A phenylalanine on a strand, next to a helix rich in leucine and tyrosine, marks this site on the dITP/XTP pyrophosphatase from Thermoprotei. The binder is a 65-residue miniprotein with two helices joined by a loop.

Target sequence: MFLVSRNEGKIKEFKDLGLSECVDVVPVSLDKVEIQSDDLALIALYSAVQASLYLRDFFFVEDAGLYITSLKGFPGPYSSYVYKTIGVDGVLKLLSGVVDRTAYFESVIVLHCPRQGFKVFKGSVWGTISFEARGSSGFGFDPIFIPEGHTRTFAEMDLETKNSLSHRARAFRAMVSWLRTAYKSQVQEI

Starting binder: MEKTEEEMREIVLETIRELGRLLREDHEALGWTPDEAARVYRRLVIFLIREFEAFRRRARRRRRR

A model of the two together, with the target as the first chain:
Amino acid sequence: MFLVSRNEGKIKEFKDLGLSECVDVVPVSLDKVEIQSDDLALIALYSAVQASLYLRDFFFVEDAGLYITSLKGFPGPYSSYVYKTIGVDGVLKLLSGVVDRTAYFESVIVLHCPRQGFKVFKGSVWGTISFEARGSSGFGFDPIFIPEGHTRTFAEMDLETKNSLSHRARAFRAMVSWLRTAYKSQVQEI
Amino acid sequence: MEKTEEEMREIVLETIRELGRLLREDHEALGWTPDEAARVYRRLVIFLIREFEAFRRRARRRRRR
Repeated sequence: MFLVSRNEGKIKEFKDLGLSECVDVVPVSLDKVEIQSDDLALIALYSAVQASLYLRDFFFVEDAGLYITSLKGFPGPYSSYVYKTIGVDGVLKLLSGVVDRTAYFESVIVLHCPRQGFKVFKGSVWGTISFEARGSSGFGFDPIFIPEGHTRTFAEMDLETKNSLSHRARAFRAMVSWLRTAYKSQVQEI
Repeated sequence: MEKTEEEMREIVLETIRELGRLLREDHEALGWTPDEAARVYRRLVIFLIREFEAFRRRARRRRRR
């Protein structure tokens, strides 16, 4: 099953998730125009539709974002841009003196099935923004996100631990579960 | 291998059908009302038509006498 992505952090996480689900995840790099939108699902759908012109096989795309409640959902769909501009430190400064540090990550997967078309899967994980960046694993805003029920940031977790509870893992497992119930004969089982 | 114009037209038409099916049957999974889904459908159909026209312009340039 193909993953259309150039994000090395996502590729690493999805390949590990694929191994745990007995699914071979093969990354493919395609040139595409990324749209700007406040809607994560619309961004993911555009990417999938664009990719489907050049790849008529089982493939998926994923878009994800960090949503901070006290910042009215910022950075949300703009998480990559915000990370590349003001970074982790910039977001922490925006939260200086803020009492409510509630946040969530959301992932949207759009799957393309030959002849069946598109299907959408979502996953989310609630948590809080830490007061300082901690850890060096993962990518993006992982160093400042503490998932609910834990004391460590995503960046303080190894790949397997993050993949046991993350938004991305939840969306991926929903996709695999659907494929096994609806398209069992079309799933590439190892 | 380069796709022919006919092959690309078929892919675009199939993608439009696949998109229509998603938006009629699963718009709620995307978090959209039927009206929002209809607007998204129109935007993506226009995008696909433009991609096909760009493909045709590139194919014509390759066939110039």

All structures and binding effects here are computed, and none is measured at the bench. Each round makes one or more swaps in the running best, initially the starting binder, and is compared with it.

## Round 1: D26L/A29L/R43F

In the binder's first helix, D26 forms a salt bridge with target K119, and A29 makes a backbone hydrogen bond to target K122. R43, in the second helix, grazes target L42 and Y46. What does D26L/A29L/R43F do?

It brings a large predicted loss and is dropped. F43 packs against target Y46, but the new leucines make only glancing contact. Binder E25 takes over the salt bridge, while binder L19, L22 and L44 each lose packing. Weakened hydrophobic contact may be the cost, though no single swap can be blamed.

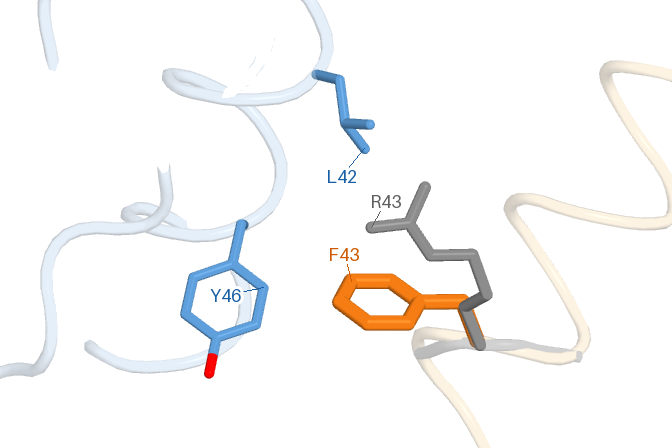
R43F beside target L42 and Y46, with the old side chain gray, the new one orange and target residues blue. Dashes in these pictures mark polar contacts in a single prediction; the text follows the consensus of the predictions, so the two can differ.

## Round 2: F47R

Binder F47, in the second helix, rests against target Y46 and Q50. How does F47R fare?

Predicted affinity is lower, so F47 stays. The arginine packs on target Y46 and hydrogen-bonds to it, but loses Q50. A flat ring probably covers this surface better than a flexible, charged chain.

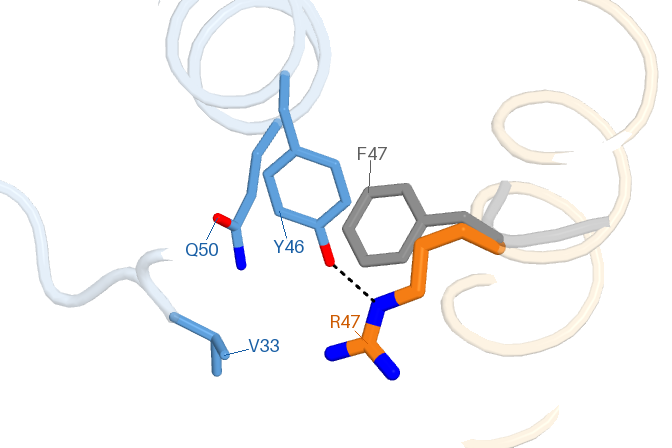
F47R with target V33, Y46 and Q50.

## Round 3: L22K/L44A

Binder L22 lies against target L45, F118 and V120, while binder L44, on the other helix, meets target L45, Y46 and V49. What follows from L22K/L44A?

The predicted loss is large, and the pair is discarded. No reliable bound arrangement emerges. Placing a charge in a greasy patch and shortening a packing side chain could each be costly.

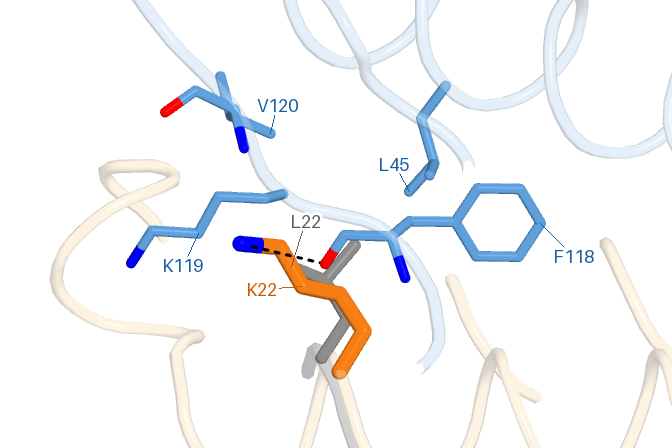
L22K with target L45, F118, K119 and V120.

## Round 4: E51M

Binder E51, in the second helix, packs against target L53. What happens with E51M?

The swap gives a predicted gain and enters the running best. M51 touches target Q50 as well as L53. Binder M8 now packs on target Y54, and binder T15 adds contacts with target V49 and S52, although binder L44 loses V49. Methionine likely suits the neighboring leucine because it offers similar reach without a charge.

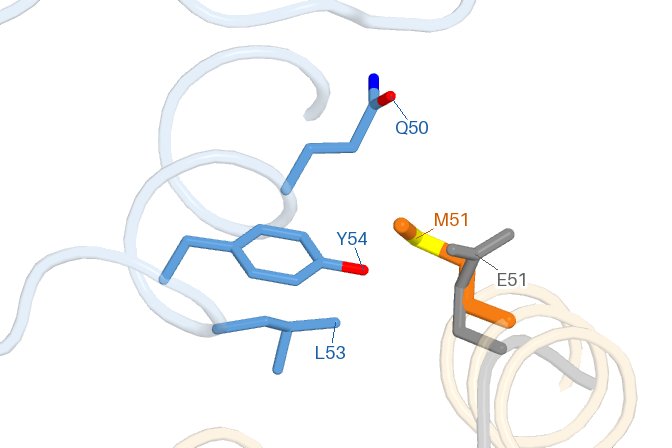
E51M with target Q50, L53 and Y54.

## Round 5: L30E/F47N/M51Y

Binder L30 packs on target V120 and makes a backbone hydrogen bond to target K122. Binder F47 covers target Y46 and Q50, and M51 meets target Q50 and L53. How does L30E/F47N/M51Y compare?

Predicted affinity is far lower, and none of the swaps is kept. The binder's placement is too uncertain to read contacts from. Two hydrophobic side chains turn polar and a third becomes bulkier, so several causes are plausible.

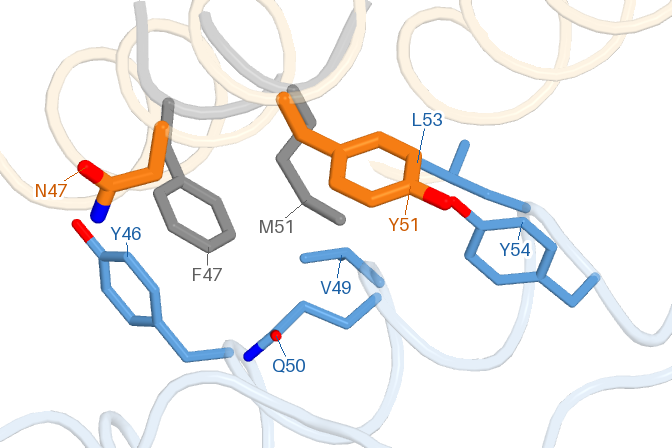
F47N and M51Y, laid onto the earlier design's pose, with target Y46, V49, Q50, L53 and Y54.

## Round 6: R21L

Binder R21, in the first helix, hydrogen-bonds to the backbone of target Q116. What is the effect of R21L?

A large predicted loss leaves R21 in place. Leucine merely brushes target G117 and F118. Binder T15 also loses packing on target V49, and binder W32 on target D39 and A41. Leucine's side chain cannot donate a hydrogen bond, which suggests that arginine helps set the helix's position.

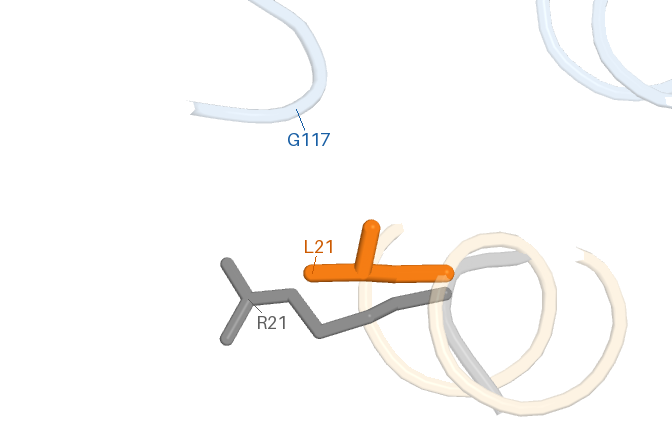
R21L near target G117, with the old binder laid onto the new pose.

## Round 7: T15W/F47H

Binder T15 sits among target V49, L53 and F118 and hydrogen-bonds to target S52 and R56. Across the binder, F47 rests on target Y46 and Q50. Where does T15W/F47H lead?

It leads to much lower predicted affinity, and both swaps are set aside. The complex has no dependable geometry. Tryptophan may be too big for threonine's niche, but the more polar histidine could also contribute.

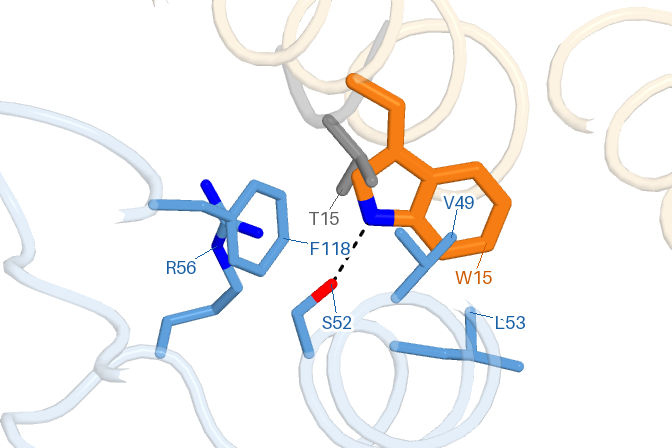
T15W with target V49, S52, L53, R56 and F118.

## Round 8: R58V

Binder R58, late in the second helix, only skims target Y54. Does R58V make a difference?

Predicted affinity is essentially unchanged, and the running best keeps R58. Valine makes no lasting contact with the target, so this position appears peripheral.

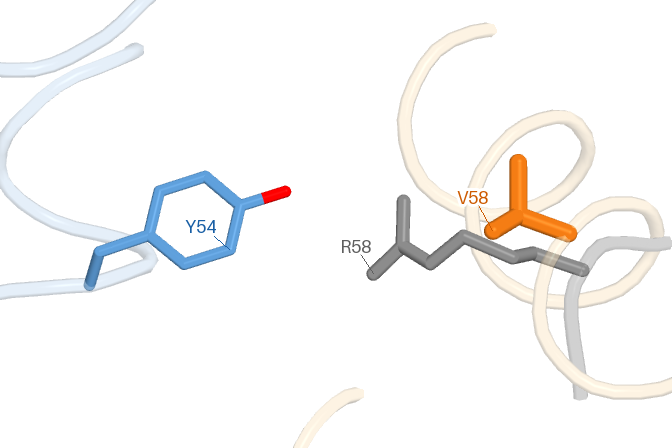
R58V near target Y54.

## Round 9: L22I

Binder L22 spans target L45 on the helix and target F118 and V120 on the strand. What comes of L22I, which only moves a branch in the side chain?

The result is a large predicted loss, so leucine stays. I22 touches target F118 and K119 but loses L45 and V120, and binder T15 and W32 shed some packing too. Branching next to the backbone probably keeps isoleucine from bridging helix and strand.

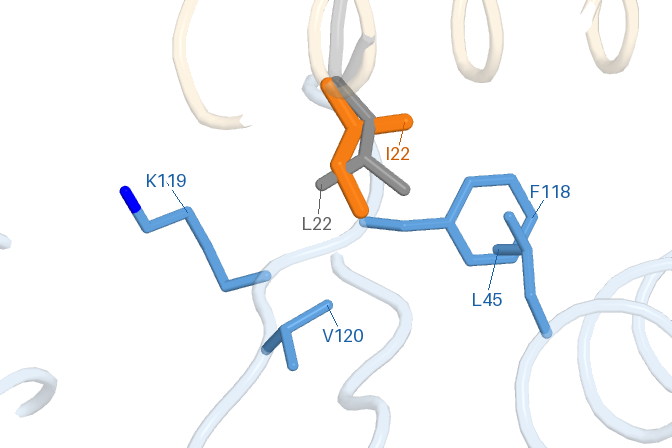
L22I with target L45, F118, K119 and V120.

## Round 10: E18Q/L19E

Binder E18 forms a salt bridge with target R56, hydrogen-bonds to target H112 and packs on target G117 and F118. Its neighbor L19 touches target L45. What does E18Q/L19E change?

Predicted affinity falls steeply, and the pair is not carried forward. E19 takes over the bonds to target R56 and H112, while Q18 hardly reaches target R115 and Q116. Binder T15 loses its hydrogen bonds. The helix seems to shift to bring the relocated acid to the same partners, at the expense of the fit elsewhere.

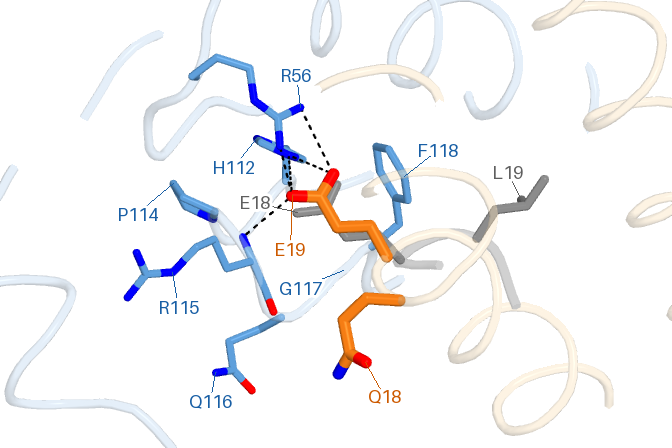
E18Q and L19E, with the old binder laid onto the new pose, near target R56, H112 and P114 through F118.

## Round 11: T15V/R43E

Binder T15 combines packing on target V49, L53 and F118 with hydrogen bonds to target S52 and R56. Binder R43 lightly touches target L42 and Y46. How does T15V/R43E do?

Predicted affinity is higher, and both swaps join the running best. V15 packs on target S52, L53 and F118 without the hydrogen bonds, and E43 just grazes target Y46. Valine, about threonine's size, may better match this largely nonpolar niche, but the charge reversal could share the credit.

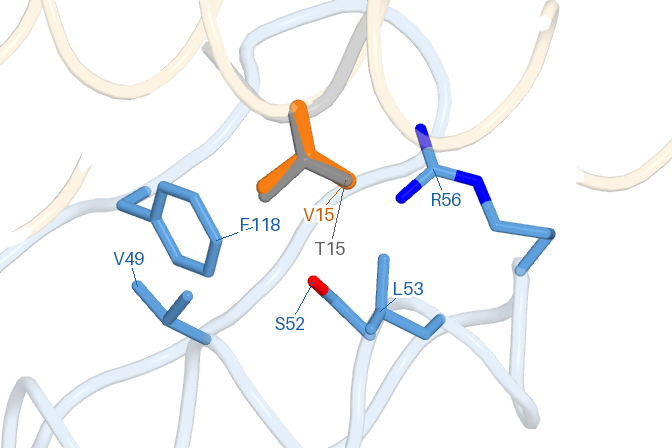
T15V with target V49, S52, L53, R56 and F118.

## Round 12: V15L/L19K/L30K

Along the binder's first helix, V15 meets target S52, L53 and F118, L19 meets target L45, and L30 meets target V120 and K122. What is the outcome of V15L/L19K/L30K?

With a large predicted loss, all three are dropped. No trustworthy binding mode appears. The lysines bring charge to hydrophobic contacts, and leucine may crowd position 15, but these effects cannot be separated.

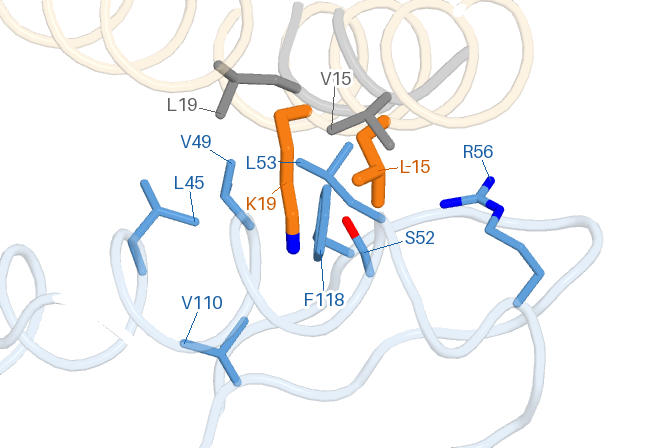
V15L and L19K, laid onto the earlier design's pose, with target L45, V49, S52, L53, R56, V110 and F118.

## Round 13: K3M/L22F/I49L

Binder K3, near the chain's start, brushes target L53 and Y54. Binder L22 packs on target L45, F118 and V120, and binder I49 has no persistent target contact. What does K3M/L22F/I49L yield?

It yields a predicted gain and becomes the running best. F22 keeps leucine's partners and adds target K119, while binder R21 gains a hydrogen bond to the backbone of target R115. M3 scarcely touches the target and L49 stays clear. Fuller packing by phenylalanine is thus the likeliest explanation, though it is not tested alone.

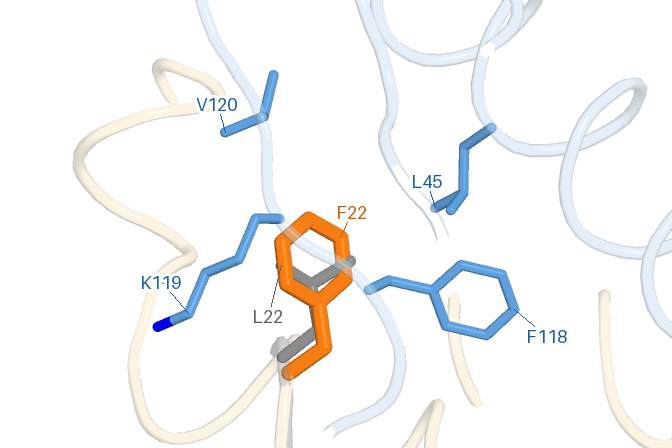
L22F with target L45, F118, K119 and V120.

## Round 14: F22W/L30M/F47V

Binder F22 covers target L45, F118, K119 and V120. Binder L30 contacts target V120 and K122, and F47 contacts target Y46 and Q50. How does F22W/L30M/F47V turn out?

Predicted affinity is much lower, and the running best stands. W22 hydrogen-bonds to the backbone of target F118, but binder V15 and E18 lose their packing on that residue. M30 gains target A41 and loses the bond to K122, while V47 loses target Q50. Tryptophan may displace its neighbors, though the other swaps could matter as much.

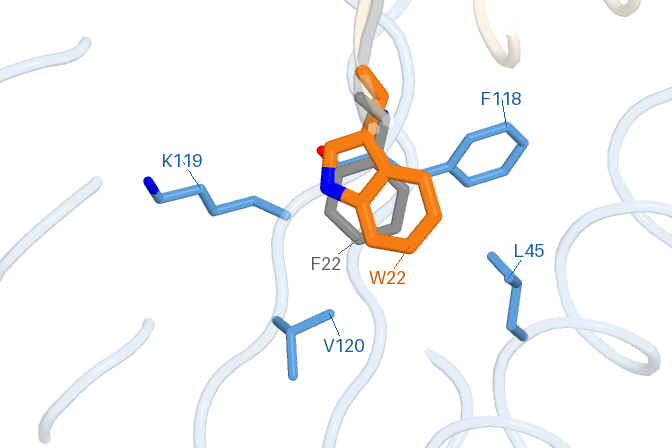
F22W with target L45, F118, K119 and V120.

## Round 15: W32Y

W32, in the binder's loop, hydrogen-bonds to target D39 and packs against it and target A41, L42 and L45. What does W32Y do?

Predicted affinity stays about level, and W32 is retained. Tyrosine keeps the hydrogen bond but gives up the packing, and binder L30 loses its bond to target K122. The contacts do not explain why this costs so little.

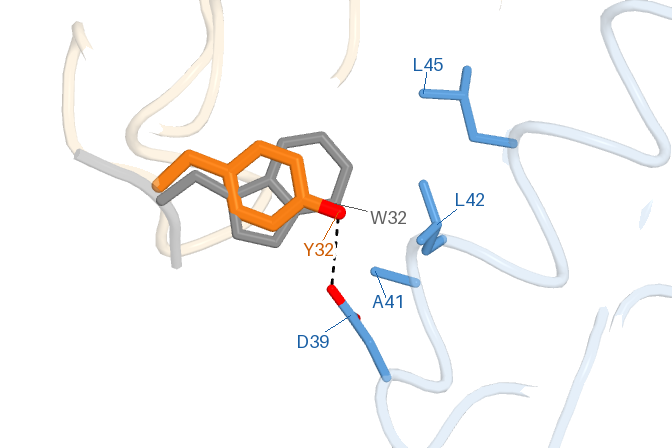
W32Y with target D39, A41, L42 and L45.

## What the target wants

The best design overall comes from round 13 and carries K3M/T15V/L22F/R43E/I49L/E51M. Its interface is modelled with confidence, and its predicted affinity is far higher than the starting binder's.

Final binder: MEMTEEEMREIVLEVIRELGRFLREDHEALGWTPDEAARVYRELVIFLLRMFEAFRRRARRRRRR

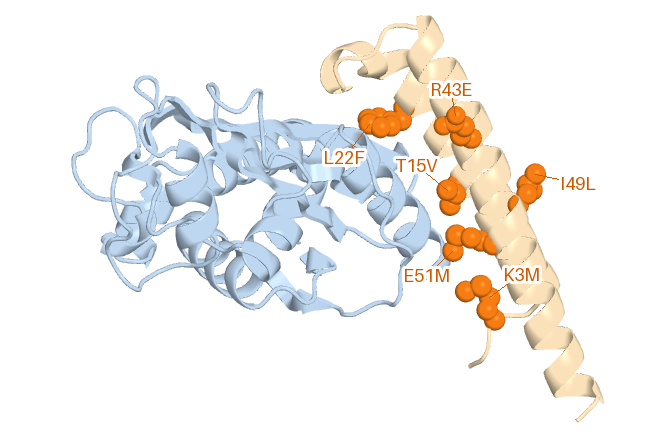
The final complex, with the target pale blue, the binder pale orange and side chains that differ from the start as orange spheres.

The predictions favor hydrophobic cover over target L45, V49, L53, F118 and V120. On the binder's first helix, that means a compact residue such as valine at 15, phenylalanine or leucine at 22, and leucines at 19 and 30. On the second, they favor keeping L44 and F47, with methionine at 51. Binder L48 also packs here but is never varied.

Around that core, the favored designs keep binder E18 facing target R56 and H112, R21 reaching the target backbone at R115 and Q116, and D26 paired with target K119. Binder position 32 accepts tryptophan or tyrosine bonded to target D39, and position 58 appears to matter little.

The predictions disfavor isoleucine at binder position 22, leucine at 21 and arginine at 47. Charges at 19, 22 or 30, larger residues at 15 and tryptophan at 22 also look best avoided, though that evidence comes only from combined swaps.